Side-chain changes in a minibinder against an HxlR family regulator

The target was an HxlR family transcriptional regulator from Eubacteriales.

Target sequence: MLTLEEFREGIKTADPGKDCPVAKTLELLGGKWTSRVIFELQRRDAVRFGELKRSLADTTNTMLSSTLKRLEEAGIVERRQYEEMPVRVEYSLTEAGREMLPVFYEMAKWGSRYFGIELE

Starting binder sequence: SSPPERIVRRNFEVFKRKFEEIKRIPDPEERRLLLQLLHIFLSLYMSFLSARGDASPELMRAFEALQDAMLRAIQ

Structure prediction before any mutation:
């Protein structure tokens, strides 16, 4: 996973009209449940699928499963399977995933000003 | 009503107004980008509201309907 410094260096060399890291980030974050899954995993360490689903009212197994798979493929979520009976599977944020919290904070600050949303 | 709920209701109306404004942008690439940004910010706001318990279940359902409308517009 890219460090913050590596990400900053990529912005310096980005050509107009090429795939932009910001555009890829927006695409990643654009799913209905994406930010809520990341936010919930910030609050709790190592969460089972059923626990996470119960925290996210109105999601479906299909929606949550696809969201977790996409986040795992992006290196934001870690899926861990334990050798025991029955099999135990837990989800947590990677280091890169935990680094999304400051990003969300800055997006909230910028968005509240840009869109005129009062947070208090 | 309490001050937090009053602010949340005002913010809901702001999100609705911004959604309608963005839908009228003629350029499809600009429209899609701004819809994506608004939707992401709405999602973060909804996560914040849920964590604090600042919105009634009725108001949260209204936010969810607005979110679904934004997602349909992005497609």

Every structure and every effect on binding described here was predicted by computation, not measured.

The first candidate carried M46A in binder helix 2 and E64K in helix 3. M46 had grazed target R36, and E64 had sat near the like-charged target D58. The modelled interface deteriorated, so the starting design remained the parent sequence. K64 rested against D58, while A46 made no lasting contact. Losing the methionine may have outweighed any relief of charge repulsion.

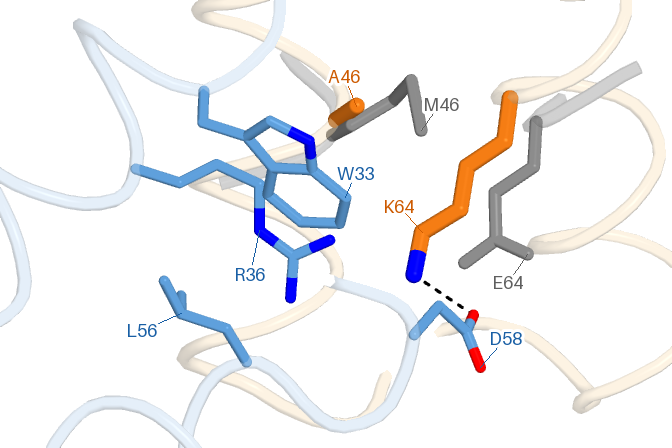
E64K and M46A near target W33, R36, L56 and D58, with old side chains gray, new ones orange and target residues blue. Dashes in these pictures mark polar contacts in a single prediction; only those that persist from model to model count as bonds in the text.

Next came I7D in helix 1, where isoleucine had leaned on target E118, and S47K in helix 2, where serine had touched target F39. The pair was predicted to be severely damaging. K47 still met F39, but D7 lay near target E120, and binder R10 lost its salt bridge to E118. An acid beside this acidic tail probably fitted poorly, though the lysine may also have contributed.

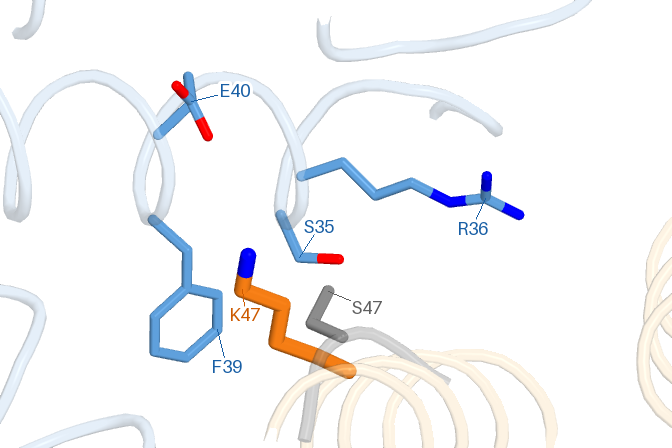
S47K with target S35, R36, F39 and E40.

E64K, at the residue facing target D58, was then paired with N11D. In helix 1, N11 had touched target I117 and hydrogen-bonded to the E118 backbone. Predicted binding was essentially unchanged, and the parent sequence stayed. K64 formed a salt bridge with D58 but also approached the positive target R36. D11 kept only the I117 contact, and binder I7 and R10 let go of E118. Gains and losses may have cancelled.

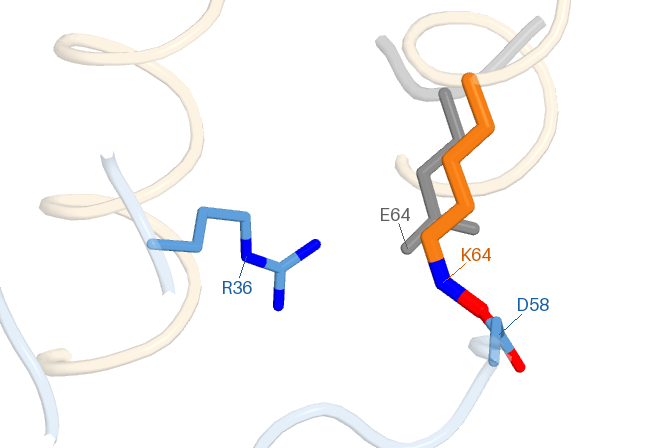
E64K beside target R36 and D58.

L37Q and L44A replaced helix 2 leucines that had lain against target L26 and F104, respectively. This candidate was predicted to bind far worse. It could not be placed reliably on the target, which suggested that one or both leucines supplied important hydrophobic contact.

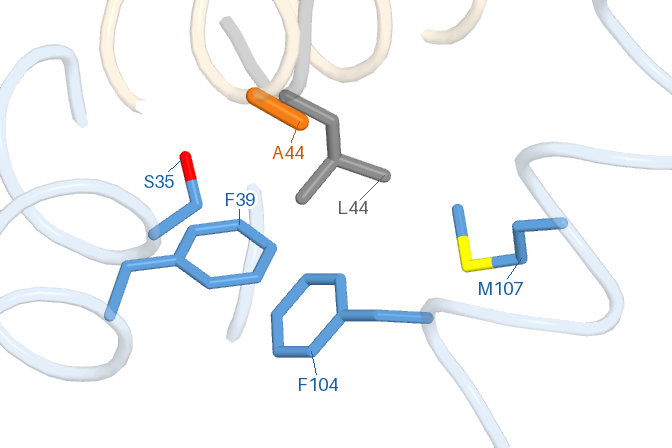
L44A with target S35, F39, F104 and M107.

Also in helix 2, L38I altered a contact with target F115, and S43Q lengthened a residue that had skimmed target K32, S35 and R36. Both were predicted to be tolerated, without displacing the parent sequence. I38 kept F115, and Q43 hydrogen-bonded to the backbone of target L29, G31 and S35, while binder L37 lost target L26. The added hydrogen bonds brought no evident net gain.

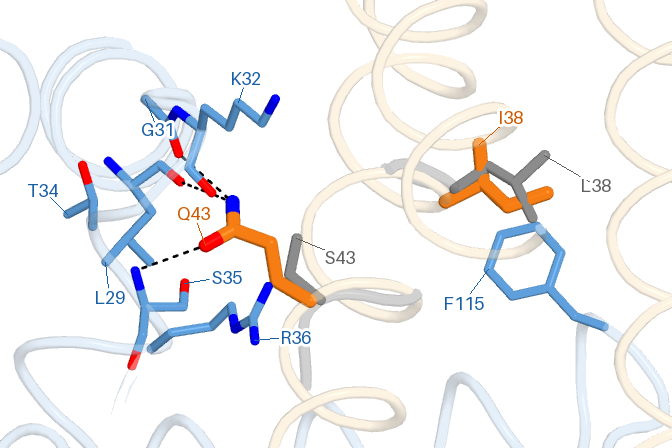
S43Q and L38I with target L29, G31, K32, T34, S35, R36 and F115.

Q67A and L71V shortened helix 3 residues that had met target K32, Q67 through a hydrogen bond to its backbone and L71 through packing. The modelled interface got worse. V71 still reached K32, A67 had no persistent partner, and binder L37 and I40 lost target L26. Smaller side chains here may have loosened the seating of helix 2.

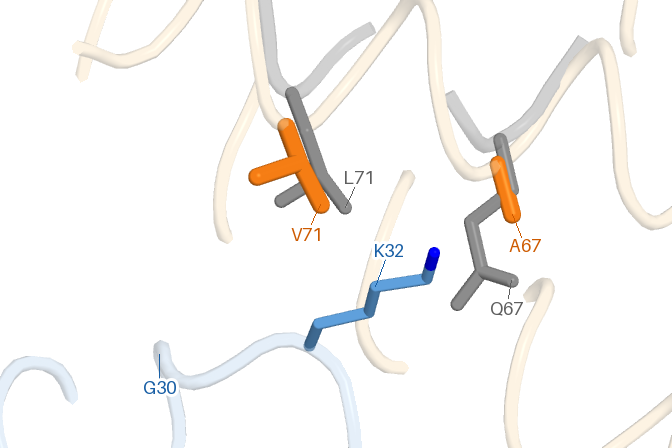
L71V and Q67A near target G30 and K32.

The next candidate combined H39N and E64N. Binder H39, in helix 2, had only brushed target G30, G31 and K32, and E64 still faced target D58. The modelled interface improved, and this became the parent sequence. N39 hydrogen-bonded to the G30 backbone and N64 to target R36 and D58, although binder Q67 lost its hydrogen bond. A neutral amide plausibly suited a spot flanked by both charges, but neither change was tested alone.

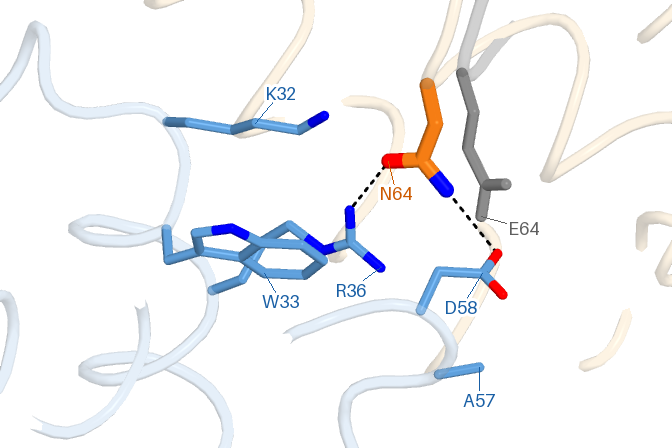
E64N among target K32, W33, R36, A57 and D58.

In helix 1, I7N and K18Y replaced residues that had rested on target E118 and F115, respectively. Predicted binding fell sharply. Y18 stayed on F115, N7 only grazed target E120, and the salt bridge from binder R10 to E118 disappeared. That bridge had been lost without penalty in the N11D candidate, so the contacts did not fully explain the drop.

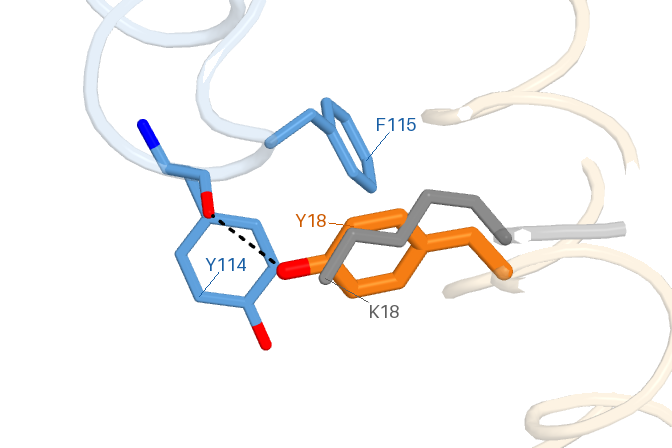
K18Y beside target Y114 and F115.

L44K and F48Y followed in helix 2, where L44 had contacted target F104 and F48 had lightly touched target F39 and L119. The combination was predicted to be highly damaging. No dependable binding arrangement emerged. Burying a lysine among nonpolar target side chains was the likeliest cause, though the tyrosine could not be cleared.

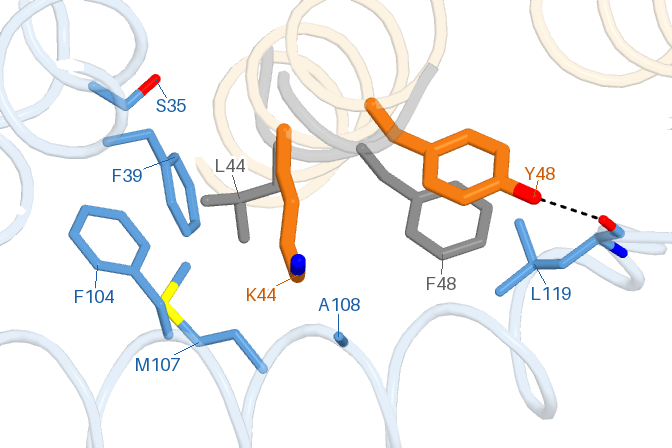
L44K and F48Y with target S35, F39, F104, M107, A108 and L119.

The same positions, with their contacts to target F104, F39 and L119, then received L44F and F48K. This candidate was predicted to bind worse than the parent sequence. F44 lay against target F39 and A108 instead of F104, and K48 hydrogen-bonded to the L119 backbone. The ring may have preserved enough hydrophobic contact for docking while fitting less well than leucine, or the lysine may have carried the cost.

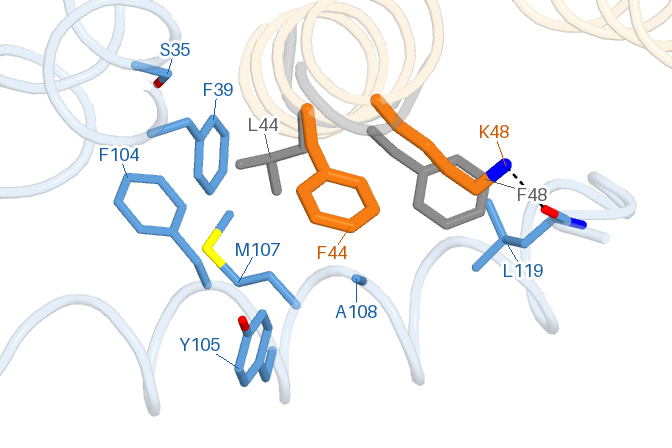
L44F and F48K with target S35, F39, F104, Y105, M107, A108 and L119.

F48L and A51E changed helix 2 residues with only glancing contacts, F48 to target F39 and L119, and A51 to target R43. The modelled interface held about level, and neither change was kept. L48 still skimmed L119, and E51 lay against R43 without forming a salt bridge. These positions seemed peripheral enough to accept some variation.

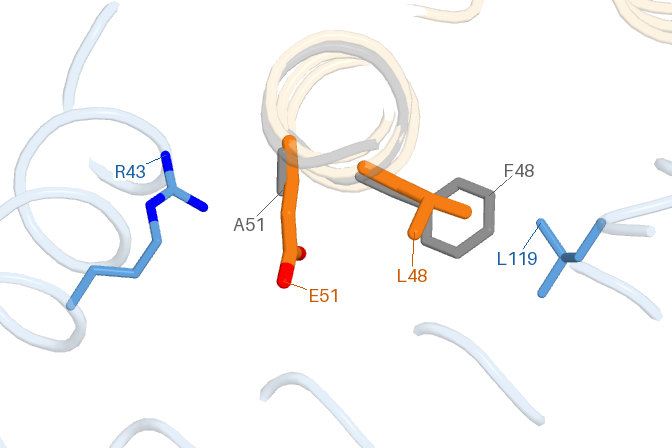
F48L and A51E near target R43 and L119.

L34K and L37G removed leucines earlier in helix 2. L34 had rested on target Y114, and L37 had loosely met target L26, W110 and F115. The changes were predicted to be damaging. K34 found no stable partner, G37 scarcely reached F115, and binder I40 lost target M107. The aromatic patch probably needed nonpolar cover, and glycine may also have destabilized the helix.

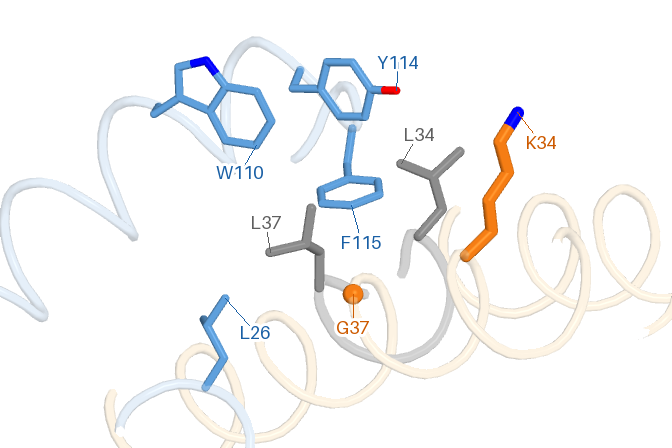
L37G and L34K with target L26, W110, Y114 and F115.

N11K and K18R were made together in helix 1. N11 had contacted target I117 and the E118 backbone, and K18 had lain on target F115. The pair was predicted to be advantageous and was carried forward as the new parent sequence. K11 kept those contacts and added a hydrogen bond to the target E120 backbone, while R18 added one to the F115 backbone. Binder L37, F41 and L44 gained contact with target W110, L119 and A108, respectively, although I7 and R10 released E118. Long basic side chains likely suited the exposed carbonyls of this acidic tail, but the credit could not be divided.

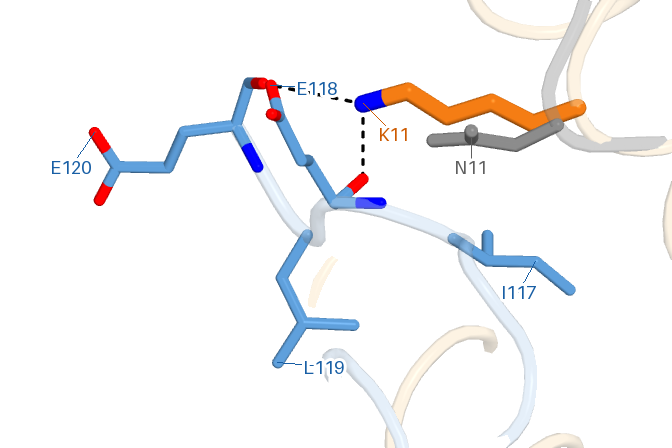
N11K along target I117, E118, L119 and E120.

N39Y and F41L came next in helix 2. N39 had hydrogen-bonded to the target G30 backbone, and F41 had nestled among target A108, G111, S112, F115, I117 and L119. The modelled interface deteriorated greatly. Y39 touched G30 and bonded to the target K32 backbone, but L41 lost S112, F115 and I117, and binder K11, I40 and L44 also shed contacts. Leucine was probably too small for the hollow, although the tyrosine might have shared the blame.

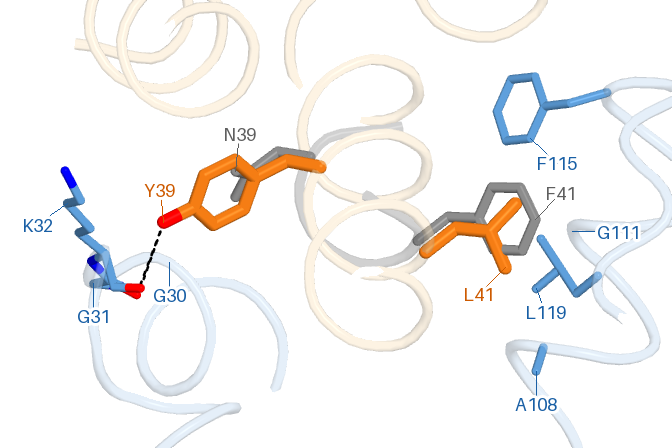
F41L and N39Y with target G30, G31, K32, A108, G111, F115 and L119.

S43G changed a helix 2 residue whose backbone had hydrogen-bonded to target S35, and Q67N shortened a helix 3 contact with target K32. They were predicted to be tolerated, and the parent sequence was retained. G43 preserved the bond, which needed no side chain. N67 kept K32 and added a hydrogen bond to target R36, with no clear benefit.

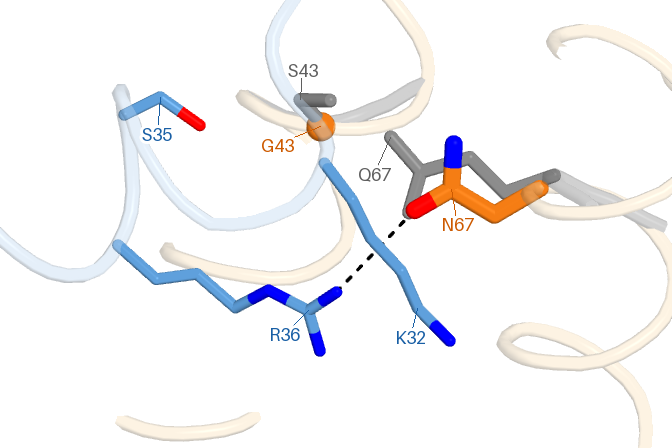
S43G and Q67N near target K32, S35 and R36.

F15N in helix 1 and L38A in helix 2 shrank residues that had leaned on target I117 and F115, respectively. Much worse binding was predicted. Both new residues still touched those partners, but binder R18 and S43 lost their hydrogen bonds and I40 lost target L26. The larger side chains had presumably supplied more buried surface and perhaps braced the binder's helices.

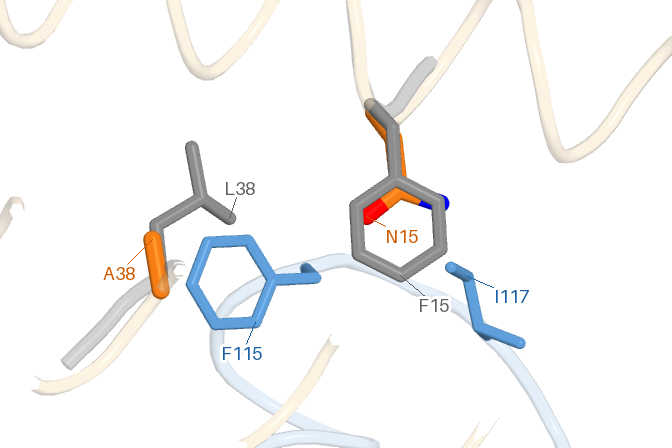
F15N and L38A beside target F115 and I117.

L37I was combined with F41L in helix 2. L37 had contacted target W110 and F115, and F41 had filled the hollow running from target A108 to L119. The modelled interface suffered badly. I37 kept its partners, whereas L41 lost target S112, I117 and L119, and binder K11 again slipped off I117. A second large loss with F41L pointed to a need for the aromatic ring, though that change was never isolated.

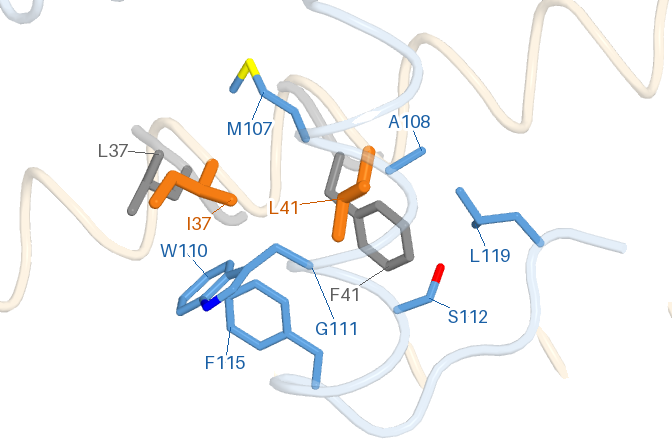
F41L and L37I with target M107, A108, W110, G111, S112, F115 and L119.

The best design overall carried N11K, K18R, H39N and E64N. It was predicted to bind better than the starting design, and its interface was modelled with confidence.

Final binder sequence: SSPPERIVRRKFEVFKRRFEEIKRIPDPEERRLLLQLLNIFLSLYMSFLSARGDASPELMRAFNALQDAMLRAIQ

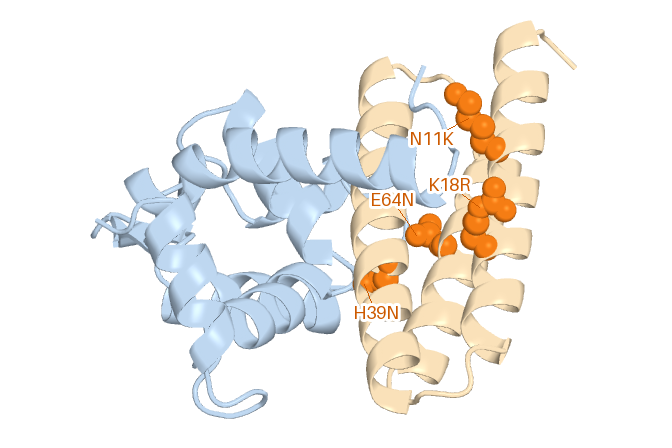
The whole final complex, with the target pale blue, the binder pale orange and side chains that differ from the start as orange spheres.

Taken together, the predictions favored a hydrophobic center on binder helix 2, with phenylalanine at 41 in the hollow around target G111 and leucine at 44 against target F39, F104, M107 and A108. Binder L34, L37 and L38 covered target Y114, W110 and F115, with isoleucine tolerated at 38. Binder I40 met target L26, L29 and M107, while V14 and F15 covered target I117.

Around that center, the predictions favored long basic side chains at binder 11 and 18 to reach the backbone of the target's tail, and asparagines at 39 and 64 for the target G30 backbone and the R36 and D58 region. Binder Q67, D68 and L71 surrounded target K32. Binder positions 43, 48, 51 and 67 accepted some changes without gain. Since all changes came in pairs, these preferences remained inferences. The predictions argued against shrinking the central hydrophobic residues or making them polar, against trading I7 for a small polar or acidic residue, and against counting on extra hydrogen bonds to replace lost packing.